Target: LysR substrate-binding domain-containing protein

Target sequence: MRIPGQQRRLDPDEVGHRAGVFVEAIRDGDMDLAWSMLSKETRGMRMGVWATRNDIDMQHAYRAAYDSGHPMRDSMLSDFRTTVLRNWPLEDLSDLGVAPTNYVDDDHAFAFLPFGMTENATRTVHRRLMSGIILPMLWESGQWQVDLPSWRFMEVEPQG

Starting binder: MTVAEKLRAKRAEFLRTRDLEINKEASALAQQLYRESPGDEDKRREARKFMALFAEFYFPLRQ

The two are predicted to dock like this:
Amino acid sequence: MRIPGQQRRLDPDEVGHRAGVFVEAIRDGDMDLAWSMLSKETRGMRMGVWATRNDIDMQHAYRAAYDSGHPMRDSMLSDFRTTVLRNWPLEDLSDLGVAPTNYVDDDHAFAFLPFGMTENATRTVHRRLMSGIILPMLWESGQWQVDLPSWRFMEVEPQG
Amino acid sequence: MTVAEKLRAKRAEFLRTRDLEINKEASALAQQLYRESPGDEDKRREARKFMALFAEFYFPLRQ
Repeated sequence: MRIPGQQRRLDPDEVGHRAGVFVEAIRDGDMDLAWSMLSKETRGMRMGVWATRNDIDMQHAYRAAYDSGHPMRDSMLSDFRTTVLRNWPLEDLSDLGVAPTNYVDDDHAFAFLPFGMTENATRTVHRRLMSGIILPMLWESGQWQVDLPSWRFMEVEPQG
Repeated sequence: MTVAEKLRAKRAEFLRTRDLEINKEASALAQQLYRESPGDEDKRREARKFMALFAEFYFPLRQ
């Protein structure tokens, strides 16, 4: 039996809206917003990779991830945005729609953001003809957050 | 012992002790595992997961 407050979790408008806001934040360079919309695990993984690439001890790096005033935060956010744009160039982040959500369970869903009105949008991801962007989503601390736990979308290249 | 074996042992020790110094040692091993594993996605994924896990516990231990 579902608790009455769980209707917000299963509201497909909420999942798709959050995913859309995330992608628009990336597109527009609002990286503090985009960062805040990542799951905790995804933030930790992204911070850890950035820190390791730049020879930053984890004891110092976590402040960039969790303190919006930290001097190195812009470097971390720039690394994150660059990683996203490597996989989804800016033209692919324009004119996205929102399709019905594919729920896995009460706390997990896939948001589907179909490419908009242009033919070019169907040709951009890993040389496969894709009709949109799929974002794994996690219900975390009262919000649908973008959950990329292994960066499979970002770091997997099935063909060279 | 490999870096991955050292990391797993430190993770187990951290979970038993909740000692911040063990967490710092484990996070350094996770960074080392990542650096030493280019092209090995399984090891790099393991390192990233430990980095996220250790960061999550770091805040509560400092408070």

All structures and binding changes here are computational predictions, not measurements.

## Mutant 1: S27E

S27E is predicted to diminish binding sharply, so the starting binder remains the working design. S27, on binder helix 2, rests against target M58, whereas the mutant cannot be placed reliably on the target. A longer, charged side chain probably fits badly so close to a nonpolar methionine.

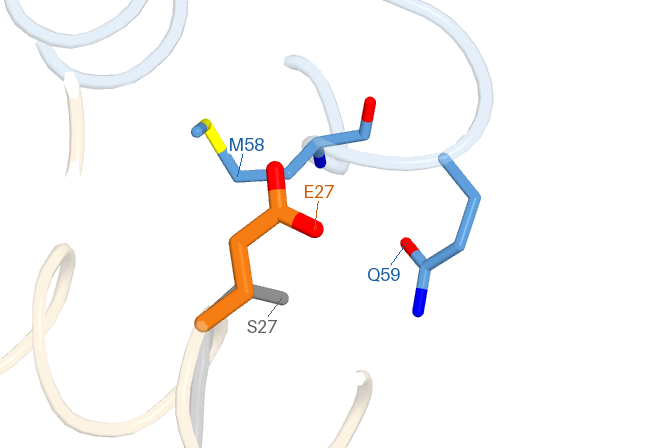
S27E overlaid on the earlier pose near target M58 and Q59, with the old side chain gray, the new one orange and target residues blue. In every panel, a dashed line is a polar contact in that particular model; only those that persist from model to model count as bonds in the text.

## Mutant 2: M51F

M51F makes a far better predicted binder and is carried forward. On binder helix 3, methionine touches target G48 and M58; phenylalanine keeps both and adds V49. The ring plausibly covers more of the surface that glycine leaves open. Nearby, binder F54 gains target M58 and Q59, while binder A52 and Y58 lose target G44 and Q59, respectively.

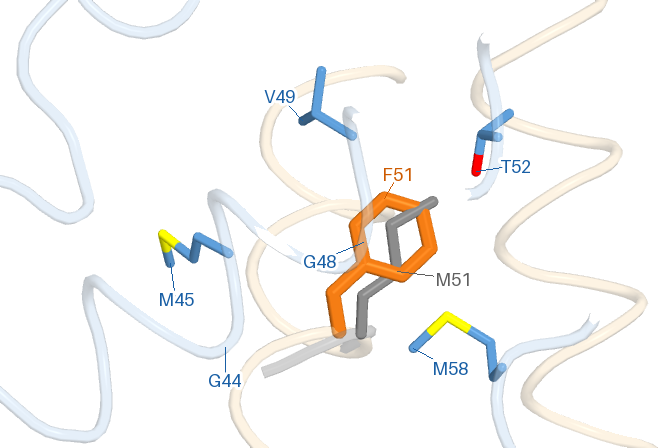
M51F among target G44, M45, G48, V49, T52 and M58.

## Mutant 3: R35N

With R35N, the design is a far poorer predicted binder, and the mutation is dropped. In the working design, R35 forms a salt bridge with target D55. Asparagine is shorter and neutral, so losing that pairing is a likely cause, although the mutant's placement is too uncertain to show its contacts.

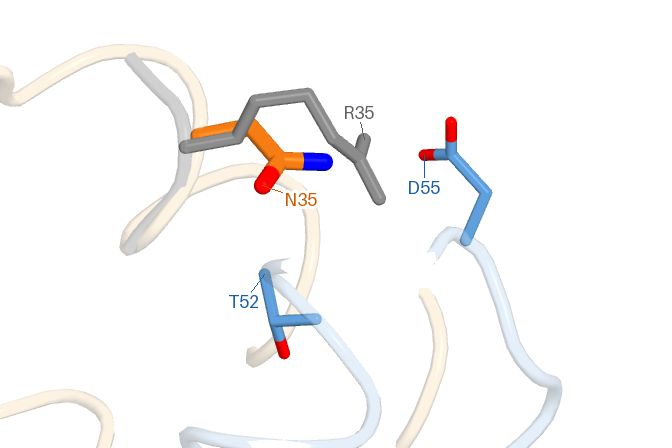
R35N overlaid on the earlier pose beside target T52 and D55.

## Mutant 4: R48N

R48N is predicted to diminish binding and is not kept. Binder R48 lies along target M45 and V49 and forms a salt bridge with E155. Asparagine retains only M45, suggesting that arginine contributes through its long nonpolar stem, its charged tip, or both.

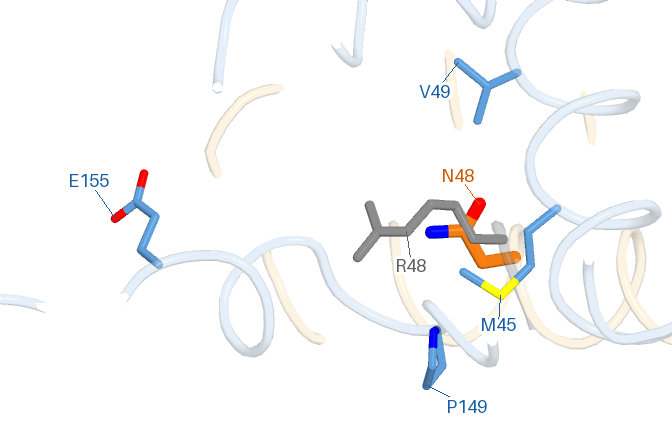
R48N with target M45, V49, P149 and E155.

## Mutant 5: R35K+A52I+Y58L

R35K+A52I+Y58L is a much poorer predicted binder, leaving the working design unchanged. Binder K35 preserves the salt bridge to target D55 and adds contact with T52. Binder I52 meets target E41 and M45, as alanine does. Binder L58 stays against target Y62 and adds a backbone hydrogen bond to it. Only the contact between binder F54 and target Q59 disappears, so the contacts do not explain a drop this large.

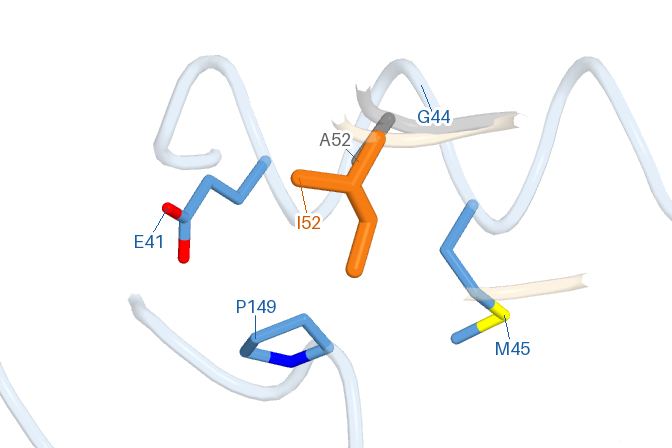
A52I with target E41, G44, M45 and P149.

## Mutant 6: Q31S+F54W+A55F

Together, Q31S+F54W+A55F are predicted to diminish binding greatly, and none is retained. Binder Q31 hydrogen-bonds to target T52 and the backbone of I56 while touching M58; serine reaches only T52. Binder W54 adds target M47 and Y62, and binder F55 trades target Y66 for K40, R43, G44 and A65. Meanwhile, binder F51 loses target V49. The shorter residue at 31 may weaken an anchor, or the added bulk may displace helix 3, but these effects cannot be separated.

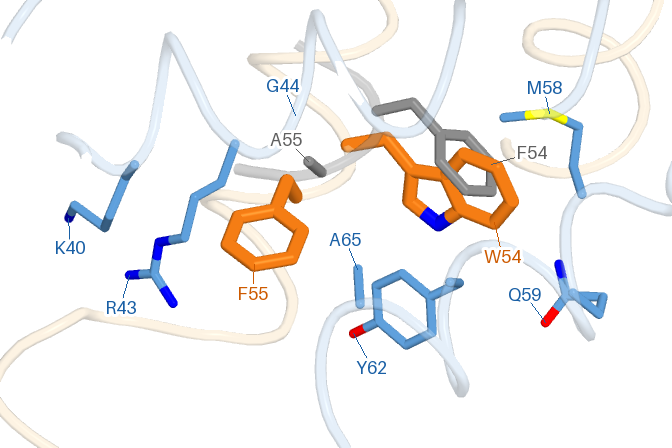
A55F and F54W near target K40, R43, G44, M58, Q59, Y62 and A65.

## Mutant 7: K24A+R48Y+L61F

K24A+R48Y+L61F yields a far poorer predicted binder and is set aside. Binder position 24 still touches target Q59, and position 61 has no stable contact before or after. Binder Y48 keeps target M45 and V49 but replaces the E155 salt bridge with a hydrogen bond. That lost charge may matter, despite a new salt bridge from binder E41 to target R152, though the other mutations could share the cost.

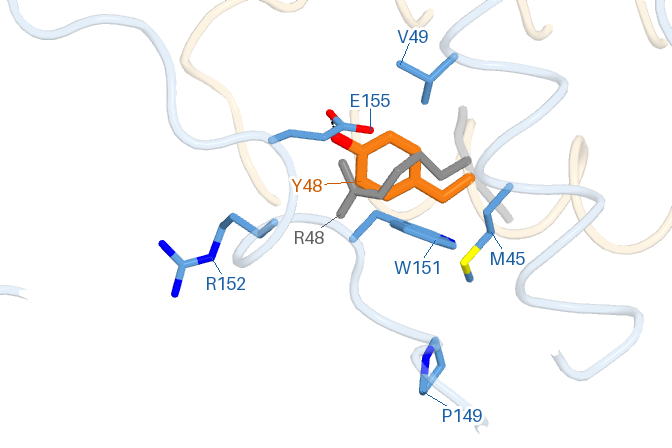
R48Y beside target M45, V49, P149, W151, R152 and E155.

## Mutant 8: F54S+F59E+R62D

F54S+F59E+R62D is predicted to boost binding and becomes the working design. Binder E59 keeps the phenylalanine's contact with target Y66 and adds a salt bridge to K40. Binder S54 gives up target Q59 and only grazes M58, while binder Y58 regains Q59. Neither residue at binder position 62 makes a lasting contact in this comparison. More negative charge may suit the region around target K40 and R63, but no mutation can take sole credit.

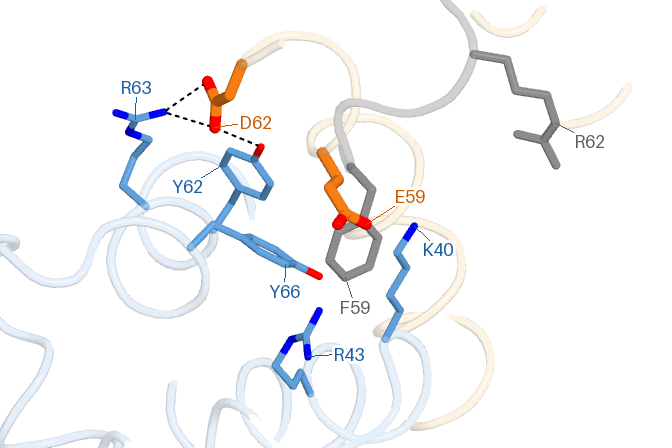
F59E and R62D with target K40, R43, Y62, R63 and Y66.

## Mutant 9: R45E

R45E leaves predicted binding about the same and is not adopted. Binder R45 has no consistent partner, whereas glutamate touches target R152. Binder R48 also ends up near R152, and repulsion between the arginines may offset any benefit.

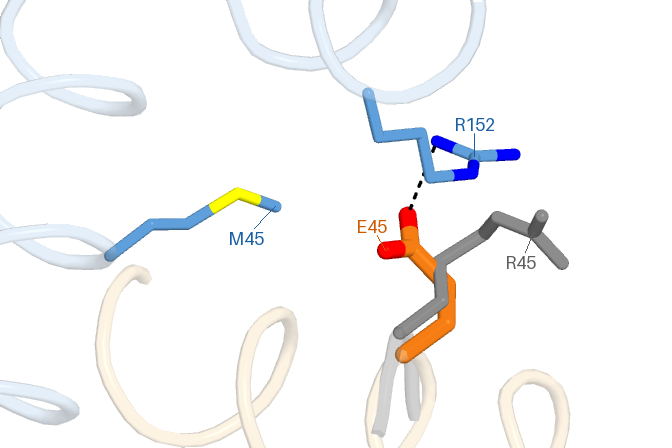
R45E near target M45 and R152.

## Mutant 10: R45E+P60E

R45E+P60E is a better predicted binder, and both mutations join the working design. Binder position 45 goes from no stable contact to brushing target M45 and P149, while position 60 remains without a partner. Binder E59 shifts from target Y66 to Y62. Since R45E alone is neutral, the gain appears to need P60E, alone or in combination. Direct contacts do not explain it; replacing proline may steady the end of helix 3.

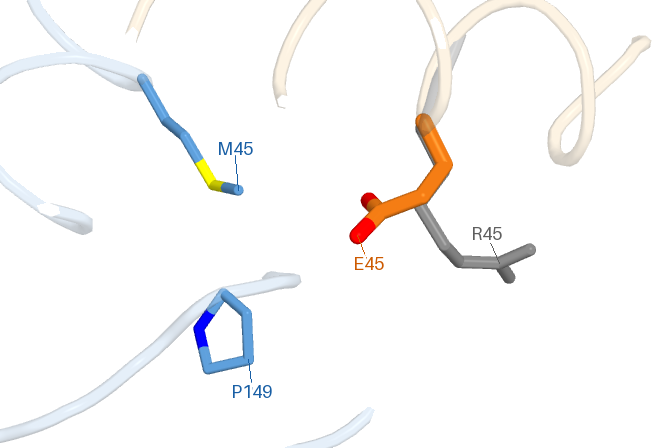
R45E near target M45 and P149.

## Mutant 11: Q31E

Q31E gives a poorer predicted binder, so glutamine stays. Glutamate still touches target T52 but loses M58 and the hydrogen bonds to T52 and the I56 backbone. The two side chains are similar in size, which points to chemistry: glutamine's amide can donate hydrogen bonds, while a carboxylate cannot and is costly to bury.

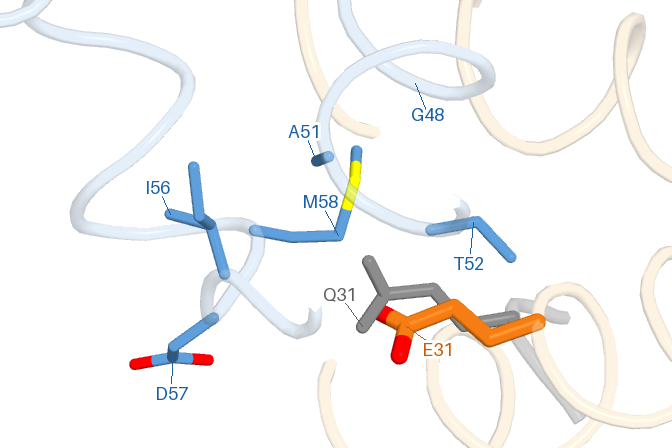
Q31E among target G48, A51, T52, I56, D57 and M58.

## Mutant 12: Q31F+Y58R+D62Y

Q31F+Y58R+D62Y is predicted to diminish binding severely and is discarded. In the working design, binder Q31 supplies its hydrogen bonds, and binder Y58 lies against target M58, Q59 and Y62. Binder D62 now hydrogen-bonds to target Y62 and forms a salt bridge with R63. The mutant has no dependable bound arrangement. Losing the amide at 31 would fit the other results there, but all three changes could contribute.

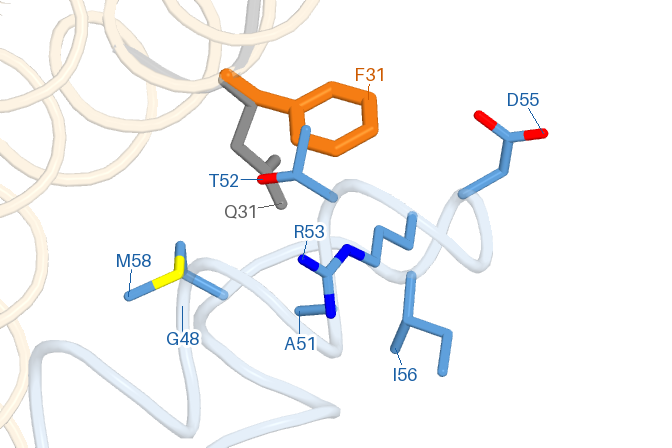
Q31F overlaid on the earlier pose near target G48, A51, T52, R53, D55, I56 and M58.

## Mutant 13: Q32E+E59F

Predicted binding is essentially unchanged by Q32E+E59F, and the working design stands. Binder position 32 has no regular partner in either form. Binder F59 touches target Y66 as well as the Y62 that glutamate reaches. Binder A55 and D62 gain packing against target M47 and Y62, respectively, while binder Q31 loses target M58. Position 59 thus seems not to require a charge.

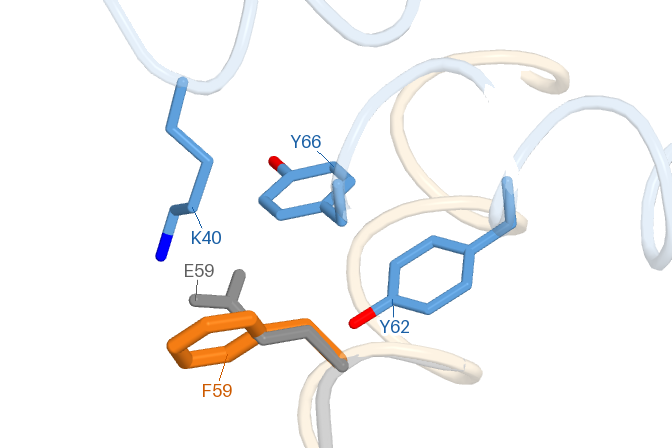
E59F with target K40, Y62 and Y66.

## Mutant 14: K24L

K24L is neither a better nor a poorer predicted binder, so lysine remains. Leucine settles against target Q59, which lysine only skims, and binder D62 gains packing against target Y62. Nonpolar contact with this polar glutamine apparently adds little.

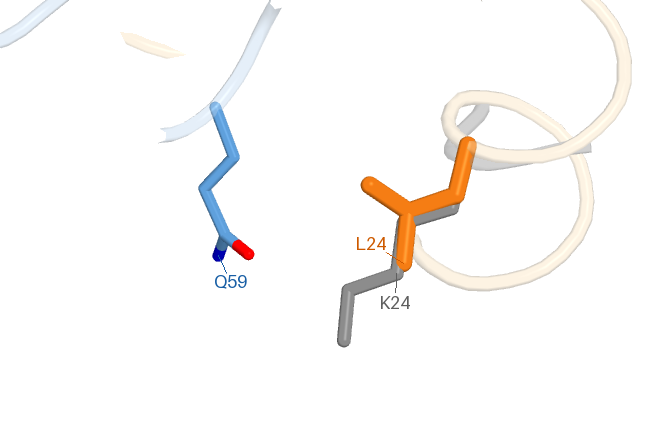
K24L beside target Q59.

## Mutant 15: E59Q+D62L

E59Q+D62L makes little difference to predicted binding and is not carried forward. Binder position 59 moves from target Y62 to Y66. Binder L62 rests on target Y62, giving up the hydrogen bond to it and the R63 salt bridge, while binder K24 gains a hydrogen bond to target Q59. The aspartate's polar contacts therefore look replaceable.

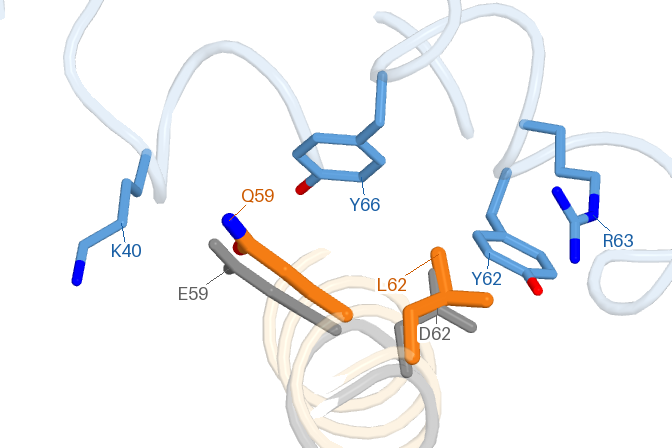
D62L and E59Q with target K40, Y62, R63 and Y66.

## Mutant 16: F51T+D62L

F51T+D62L is predicted to diminish binding, and neither mutation is kept. Binder T51 retains target G48 and M58 and hydrogen-bonds to the G44 backbone, but loses V49. Binder L62 forfeits the aspartate's polar contacts and scarcely reaches target Y62, which binder E59 loses. Elsewhere, binder E45 pairs with target R152, binder A52 meets target G44, and binder E41 approaches the like-charged target E155. Because D62L is tolerated alongside E59Q, the missing ring at 51 is the likelier cause.

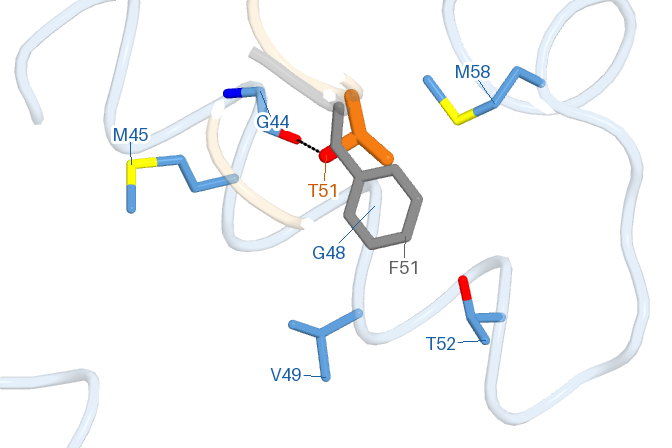
F51T among target G44, M45, G48, V49, T52 and M58.

## The resulting design

The best design is mutant 10, a far better predicted binder than the start, from which it differs by R45E+M51F+F54S+F59E+P60E+R62D.

Final binder: MTVAEKLRAKRAEFLRTRDLEINKEASALAQQLYRESPGDEDKREEARKFFALSAEFYEELDQ

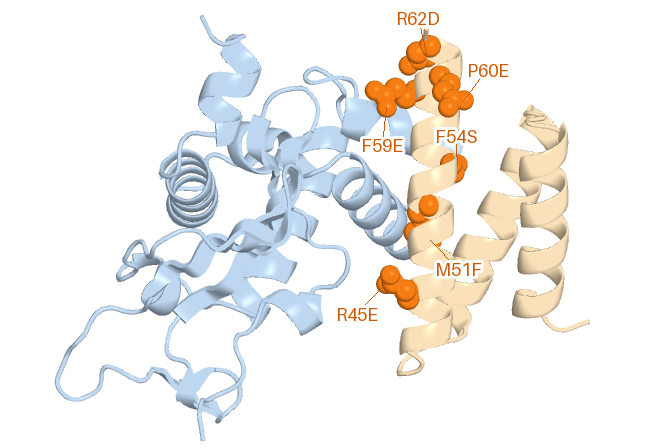
The final complex, with the target pale blue, the binder pale orange and side chains that differ from the start as orange spheres.

## What the predictions favor

The modelled interface centers on target G48, V49, T52 and M58. Against this patch, the predictions favor phenylalanine at binder position 51, a small residue such as serine at 27, and glutamine at 31 to hydrogen-bond with target T52 and the I56 backbone. They prefer arginine to asparagine at binder positions 35 and 48, where the final design packs against target T52 and against M45 and V49, respectively; salt bridges there appear only in some models. Binder Y34, A52 and Y58 also line the interface, though none is tested alone.

Near the end of helix 3, the predictions favor an acidic set of residues with glutamate replacing proline at 60, although 59 and 62 accept uncharged alternatives. They argue against glutamate at binder position 27 or 31 and, less directly, against a small polar residue at 51 or added bulk at 52, 54 and 55, which appear only in combined mutants.